# Shaping a nanobody against a Flavobacteriaceae protein

Our target was a carboxypeptidase regulatory-like domain-containing protein from Flavobacteriaceae.

Target sequence: MKYLIVFALILLTQCESDNQVICTEQFVYGLNVIVKDAETAEIITDNISVVARDGNYEEELMNIEGFDAFIGAGERPGDYIIEVSSTAYQMFTSELIQVDADECHVIPQVVDIELIPN

Starting nanobody, numbered sequentially rather than by an antibody scheme: QVQLVESGGSLVQPGGSLRLSCAASGRTEDIFLVGWFRQAPGKEREFVAAIIVNAGITNYADSAKGRFTLSRDNTKNTVYLQMNSLKPDDTAVYYCAATEEPGLGVDPDSFDYWGQGTQVTVSS

Predicted complex (target, then binder):
């Protein structure tokens, strides 16, 4: 009597580990908002207020000097409306922007906004 | 504590291309901004390009626009600088730098961590 069946069962149990999601610990921003003048296409970063709202939650988005975009919704999924105000431009309110997350981080949304001069 | 190691610097002919790498190790999870700077002999260190990590938003110095491209490999904590159409004026030691502080901009004094540099030489 031979134990040949035992070898076959052992080989079949050598499955590699299943899908393993490896997450970074880095902080991810869910909103990347670029604001332009609708007539000139020039990027606007000065003298405007860019606010993201999700119901009662409100966040003024951050612009780093030298960079074109306003960023925020850091690791915060949600359904956002973006409002842009300025003395030089008509007030702008966006459509709903859904920021989702996967198993690890929010999924960034790039938003292009054009402002109409007053 | 963060350590940065640059690689890829070489001698190339004018019009050539190089790709520089900046590998980060240590406590890298709080890095906000990674930048490339360069210093030619007898000159001050100057800004080349920077990326806001995880937002993917880039800023390029005028001398780099249209010729250099930043990219990042999220799985390896590595930022790449692809340099095309190289000119003799691009000859310098290239430094990778990083900071954890948002809002400080691209001034060299804003960066907490620096690599040792990699030499790029473009022969005329």
């Amino acid at each position: 009597m031979k134990y040949l069946i035992v070898f076959a069962l052992i080989l079949l149990t050598q499955c590699e580990s299943d899908n393993q999601v490896i997450c970074t610990e880095q902080f991810v921003y869910g909103l990347n908002v670029i604001v332009k003048d609708a007539e000139t296409a020039e990027i606007i970063t000065d003298n405007i207020s860019v606010v993201a709202r999700d119901g009662n939650y409100e966040e003024e988005l951050m612009n780093i000097e030298g960079f074109d975009a306003f960023i925020g919704a850091g690791e915060r999924p949600g359904d956002y409306i973006i409002e842009v105000s300025s003395t030089a431009y008509q007030m702008f309110t966006s459509e709903l922007i859904q920021v989702d997350a996967d198993e690890c981080h929010v999924i960034p949304q790039v938003v292009d906004i054009e402002l109409i001069p007053n | 504590q963060v350590q940065l190691v640059e690689s890829g610097g070489s001698l190339v002919q004018p019009g050539g291309s190089l790709r520089l790498s900046c590998a980060a190790s240590g406590r890298t999870e709080d890095i906000f901004l990674v930048g490339w700077f360069r210093q030619a002999p007898g000159k001050e260190r100057e800004f080349v390009a920077a990326i806001i990590v995880n937002a993917g938003i880039t800023n390029y110095a005028d001398s780099a626009k249209g010729r250099f491209t930043l990219s990042r490999d999220n799985t390896k904590n590595t930022v790449y600088l692809q340099m095309n159409s190289l000119k003799p004026d691009d000859t310098a030691v290239y430094y990778c730098a990083a900071t954890e502080e948002p809002g400080l901009g691209v001034d060299p004094d804003s960066f907490d961590y620096w690599g040792q540099g990699t030499q790029v030489t473009v022969s005329s």

None of these binders was made or tested, so every structure and binding effect is a prediction.

## 1. T58A

Let's begin in the binder's CDR2 with T58A, which was predicted to leave binding about the same. Threonine only grazed target Phe67, as did alanine, so there was probably little to lose. New contacts nearby, from binder Ile52 and Asn54, brought no evident benefit, and the starting design remained the parent sequence.

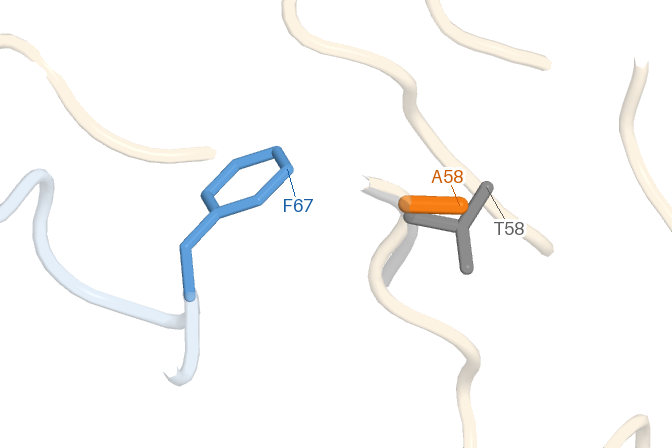
T58A beside target Phe67, with the old side chain gray, the new one orange and the target blue. These views use one predicted model apiece and draw its polar contacts as dashes; the text goes by what most predictions agree on, which may be fewer bonds.

## 2. I57R

One position earlier, I57R was predicted to strengthen binding greatly. Isoleucine had rested against target Asn32, Phe67 and Ala69. Arginine gave up Phe67, kept the others and formed a salt bridge with target Asp68. Its long stem can pack while its positive tip reaches an acid, which plausibly explained the gain. Meanwhile, binder Asn54 traded a hydrogen bond to target Gln26 for a backbone bond with Tyr29. This became the parent sequence.

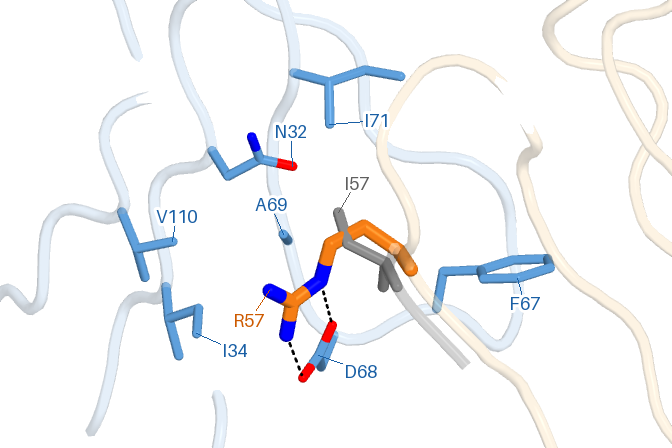
I57R among target Asn32, Phe67, Asp68 and Ala69.

## 3. L33E

In CDR1, L33E was expected to hurt binding badly. Leucine had lain against the ring of target Phe67, and with glutamate the binder could not be placed reliably. Burying a charge against a nonpolar ring is costly, making that a likely cause. The change was dropped.

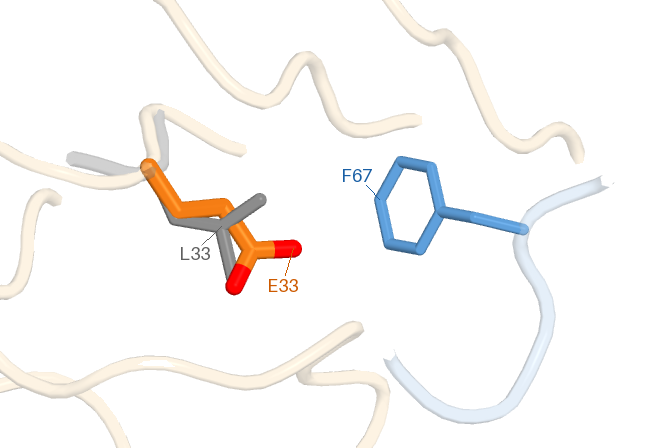
L33E, overlaid on the parent's pose, beside target Phe67.

## 4. R57Y, N59V and G103Y

Together, R57Y, N59V and G103Y were predicted to diminish binding sharply, and no convincing complex emerged. Tyrosine could not reproduce the salt bridge to target Asp68, nor could valine's side chain replace asparagine's hydrogen bond to the target Gly66 backbone. In CDR3, a bulky ring replaced a glycine near target Met62 and Ile64. Any of these might have contributed, and none was kept.

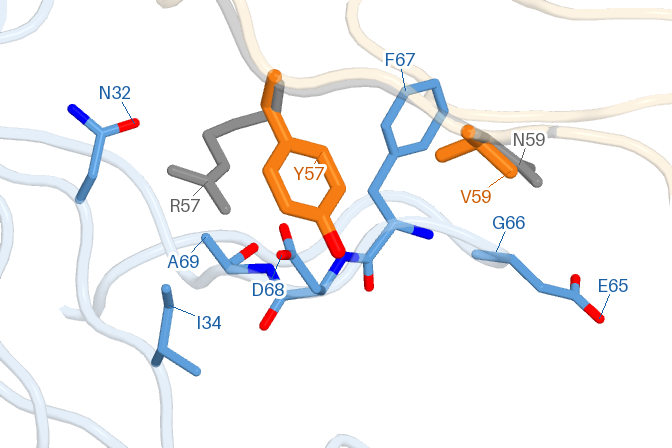
R57Y and N59V, overlaid on the parent's pose, near target Gly66, Phe67 and Asp68.

## 5. L104P

L104P, in CDR3, was expected to make little difference to binding. Leucine had no lasting contact with the target, and proline merely brushed target Glu65. The parent sequence stayed as it was.

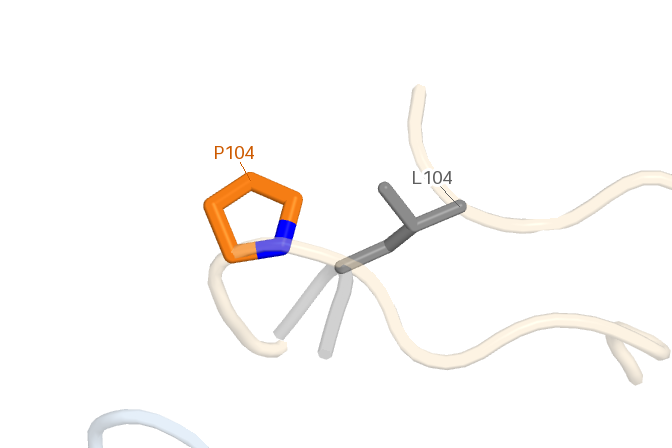
L104P, with no target residue close enough to draw.

## 6. E29D, R57L and V106T

The next design combined E29D, R57L and V106T, and was predicted to weaken binding severely. Leucine packed against target Phe67 and Ala69, but the salt bridge was gone. In CDR1, the new aspartate sat near the similarly charged target Glu25, while in CDR3, threonine lost valine's contact with Phe67. Poorer charge pairing was a reasonable suspect, although this discarded design could not separate the causes.

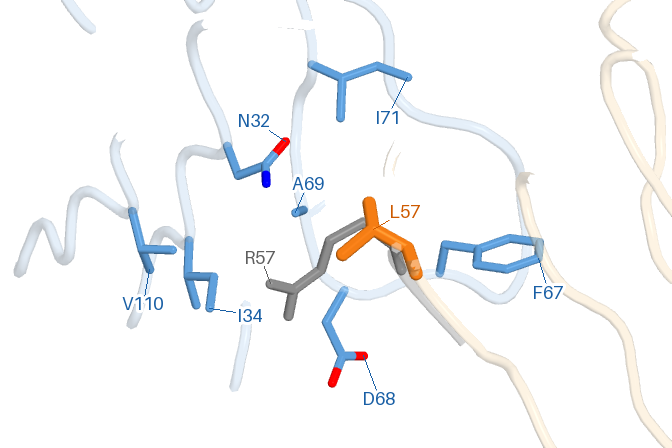
R57L near target Phe67, Asp68 and Ala69.

## 7. E29G, N54S and P102R

E29G, N54S and P102R were jointly predicted to boost binding. Glycine removed a negative charge from the neighborhood of target Glu25. Serine lost asparagine's hydrogen bond to the target Phe27 backbone, but still packed against Phe27 and Tyr29 and kept the backbone bond with Tyr29.

In CDR3, proline had rested on target Met62. Arginine held that contact, reached Phe27 and hydrogen-bonded to Tyr29. We cannot credit any single change, and all three entered the parent sequence.

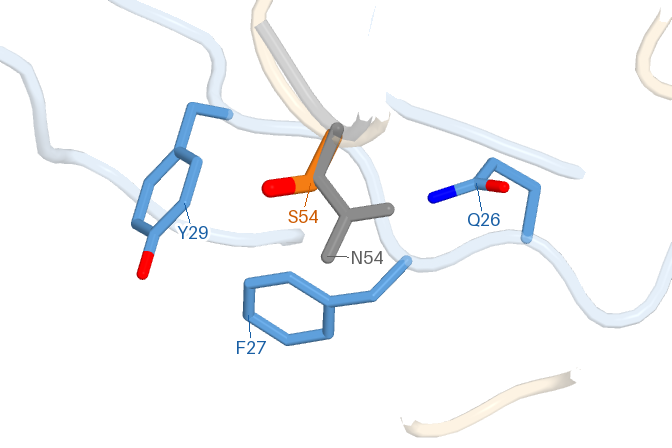
N54S beside target Gln26, Phe27 and Tyr29.

## 8. F32Q, S54Q and R102N

With F32Q, S54Q and R102N, binding was predicted to weaken greatly. Binder Phe32, in CDR1, had nestled among target Tyr29, Met62, Ile64 and Ile71, whereas glutamine only skimmed Tyr29. Binder Asn102 barely reached Met62 and lost arginine's other contacts. Since Gln54 preserved serine's interactions, the losses at 32 and 102 seemed the likelier causes. The design was set aside.

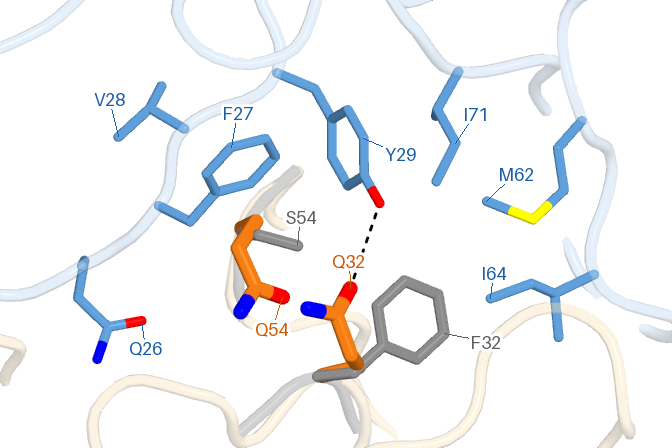
S54Q and F32Q among target Phe27, Tyr29, Met62, Ile64 and Ile71.

## 9. R57I

R57I restored the original residue and was expected to hurt binding substantially. Notice that isoleucine still touched target Asn32 and Ala69, but could not pair with Asp68. Binder Ser54 also lost its packing on target Phe27 and its backbone bond with Tyr29, suggesting that arginine helped seat the whole loop. Arg57 stayed.

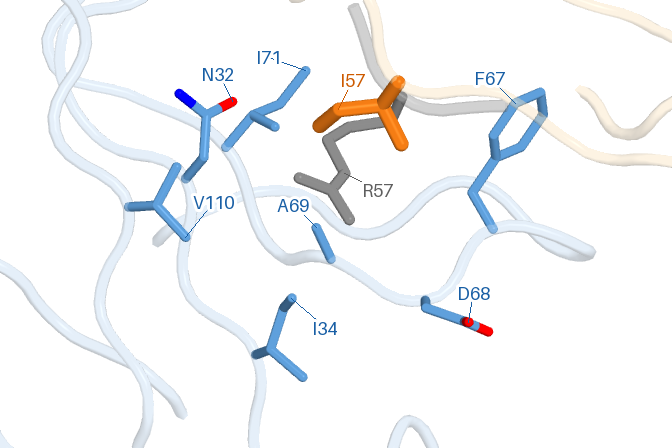
R57I among target Asn32, Asp68 and Ala69.

## 10. R57I and V106T

Pairing R57I with V106T was predicted to diminish binding steeply. There was no dependable bound structure to inspect, but the parent sequence had used these positions to reach target Asp68 and Phe67. Losing arginine had already been costly alone, so this rejected design told us little about threonine.

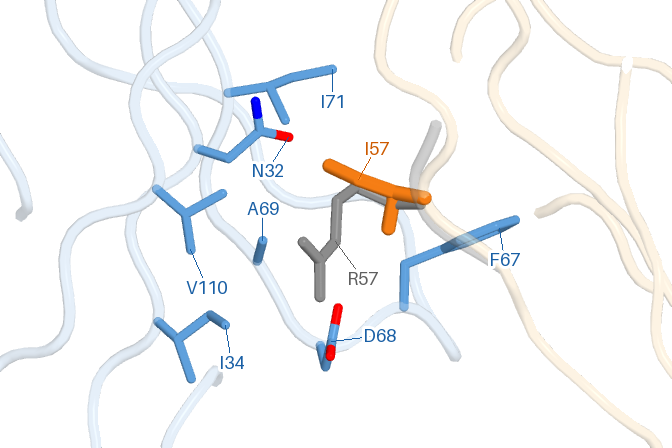
R57I, overlaid on the parent's pose, near target Asn32, Asp68 and Ala69.

## 11. F32R, I52K and V53T

Next came F32R, I52K and V53T, which were expected to hurt binding severely. Binder Phe32 and Ile52 had shared a hydrophobic surface around target Ile64 and Ile71, while Val53 leaned on target Gln26. The variant found no reliable placement and was dropped. Positive charge had suited the spot beside Asp68, but this oily patch probably could not compensate for burying it.

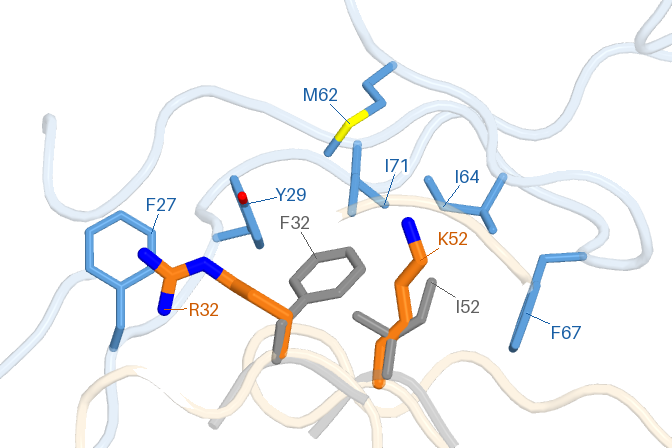
F32R and I52K, overlaid on the parent's pose, near target Tyr29, Ile64, Phe67 and Ile71.

## 12. G103L and D109E

Two CDR3 changes, G103L and D109E, were predicted to weaken binding. Leucine gained packing against target Met62, and binder Thr28 gained a hydrogen bond to target Glu25. Neither acid at 109 made steady contact. The contacts therefore did not explain the result, though the loop may have needed glycine's flexibility. Neither change was kept.

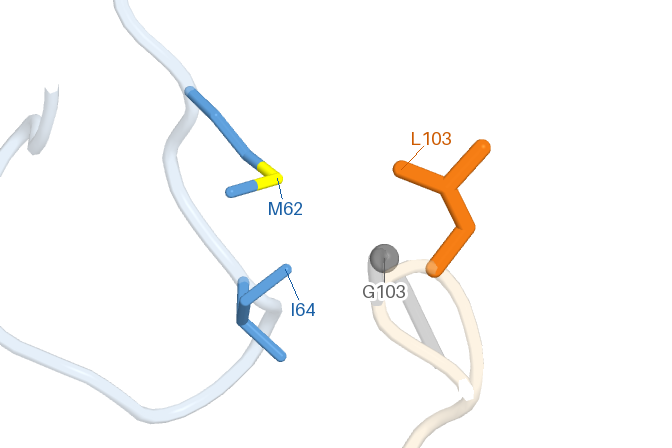
G103L beside target Met62 and Ile64.

## 13. A50L and V106I

A50L and V106I enlarged side chains in CDR2 and CDR3, and were predicted to diminish binding greatly. Leucine, like alanine, scarcely touched target Phe67, and isoleucine lost valine's contact with that ring. The extra bulk bought no packing there and perhaps disturbed the binder's own loops. The parent sequence stood.

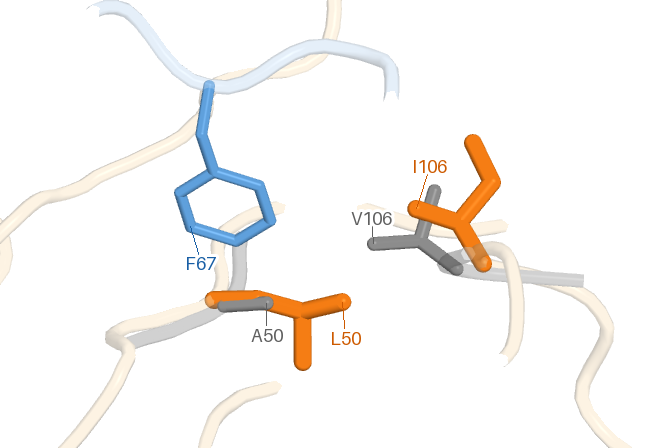
V106I and A50L around target Phe67.

## 14. V106T

On its own, V106T was expected neither to help nor to hurt appreciably. Threonine, similar to valine in shape but more polar, let go of target Phe67. That contact thus looked dispensable, so its loss alone was unlikely to explain designs 6 or 13. The change was not adopted here.

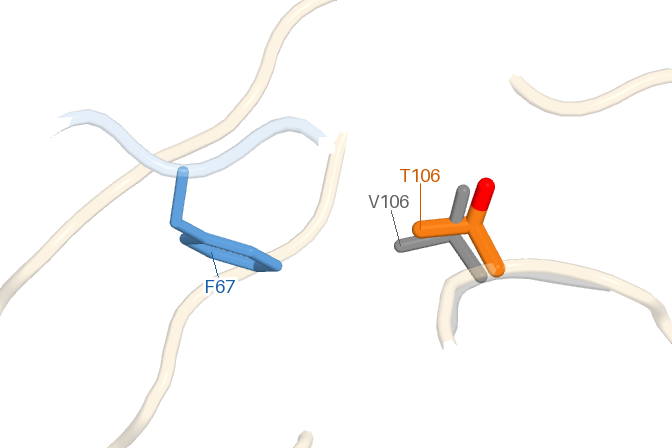
V106T beside target Phe67.

## 15. I52W and S54V

Back in CDR2, I52W and S54V were predicted to weaken binding drastically, leaving no trustworthy pose. Isoleucine had fitted among target Ile64, Phe67 and Ile71, where tryptophan may have been too large. Branched valine might also have disturbed the backbone pairing with target Tyr29. Both were discarded.

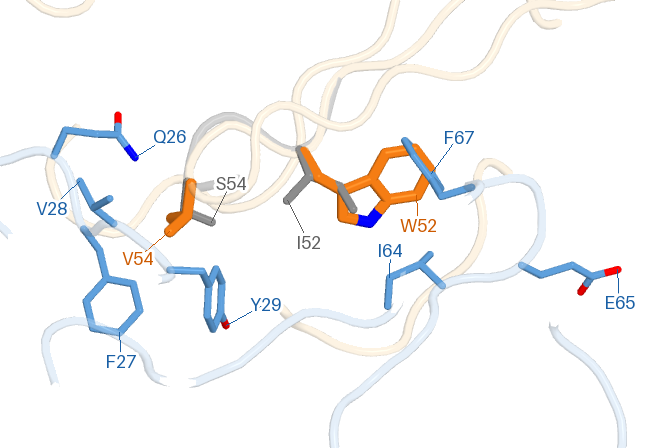
I52W and S54V, overlaid on the parent's pose, near target Phe27, Tyr29, Ile64 and Phe67.

## 16. G29A and S54E

The combination of G29A and S54E was expected to hurt binding. Alanine packed against target Glu25, and glutamate kept serine's contacts while adding a hydrogen bond to target Tyr29, although binder Phe32 lost touch with that tyrosine. Bringing another acid toward an acidic target may have outweighed the additions. The parent sequence was unchanged.

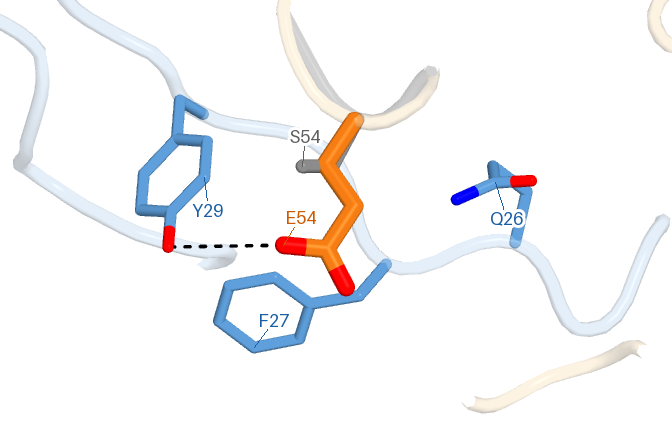
S54E beside target Gln26, Phe27 and Tyr29.

## 17. L104P and V106T

L104P and V106T, now together, were predicted to strengthen binding. Proline lightly touched target Ile64, Glu65 and Phe67, while threonine again released Phe67. Binder Arg57 picked up that ring, and binder Phe32 lost contact with target Tyr29 and Ile71.

Recall that each change had looked neutral alone, although proline was tried in an earlier parent sequence. The contacts offered no clear explanation, but a stiffer CDR3 may have settled differently against the target. This became the parent sequence.

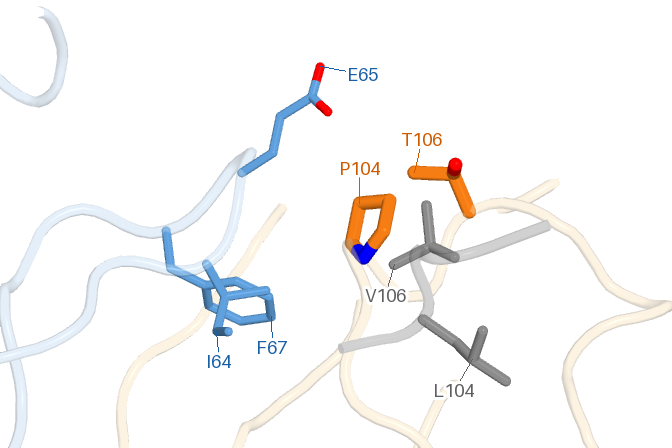
L104P and V106T near target Ile64, Glu65 and Phe67, with the old binder overlaid on the new pose.

## 18. L33E

Tried in this newer background, L33E was again predicted to diminish binding sharply. Leucine had still rested on target Phe67, and glutamate again left the binder without a credible placement. The intervening changes apparently had not made a charge tolerable here, so leucine stayed.

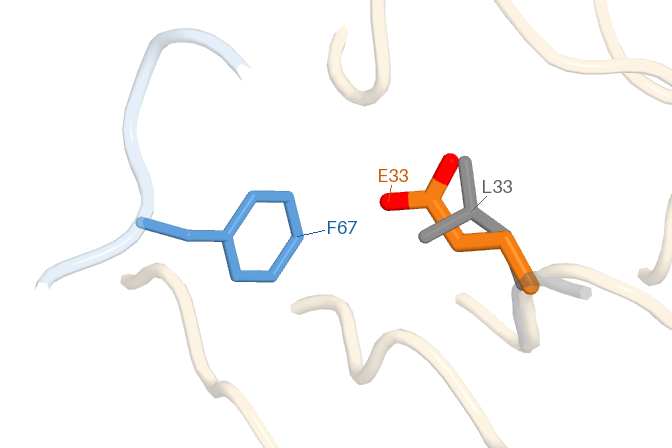
L33E, overlaid on the parent's pose, next to target Phe67.

## What the predictions favored

The best overall was design 17, carrying E29G, N54S, I57R, P102R, L104P and V106T. Its interface was confidently modelled, and it was predicted to bind far better than the starting nanobody.

Final sequence: QVQLVESGGSLVQPGGSLRLSCAASGRTGDIFLVGWFRQAPGKEREFVAAIIVSAGRTNYADSAKGRFTLSRDNTKNTVYLQMNSLKPDDTAVYYCAATEERGPGTDPDSFDYWGQGTQVTVSS

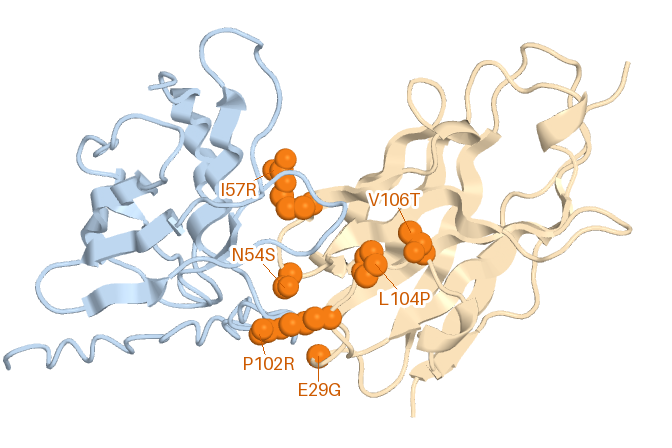
The final complex, with the target pale blue, the binder pale orange and side chains that differ from the start as orange spheres.

So what did this target want? Most clearly, the predictions favored arginine at binder position 57, packing beside target Asn32 and Ala69 while pairing with Asp68. Single changes in both directions supported that.

They also favored hydrophobic side chains over target Ile64, Phe67 and Ile71, supplied by binder Phe32, Leu33 and Ile52, although only Leu33 was changed alone. Around that core, Ser54 paired its backbone with target Tyr29, Asn59 lay against target Gly66 and Phe67, and Arg102 reached target Met62 and Ile64. Support for these residues came from combined changes, as it did for glycine at 29 and 103 and the pairing of Pro104 with Thr106.

The predictions argued against losing Arg57 or putting charge on the hydrophobic patch and, more tentatively, against acids at binder positions 29 and 54 or extra bulk at 50, 52 and 103. They favored a snug nonpolar core, with a positive charge placed where a target acid could meet it.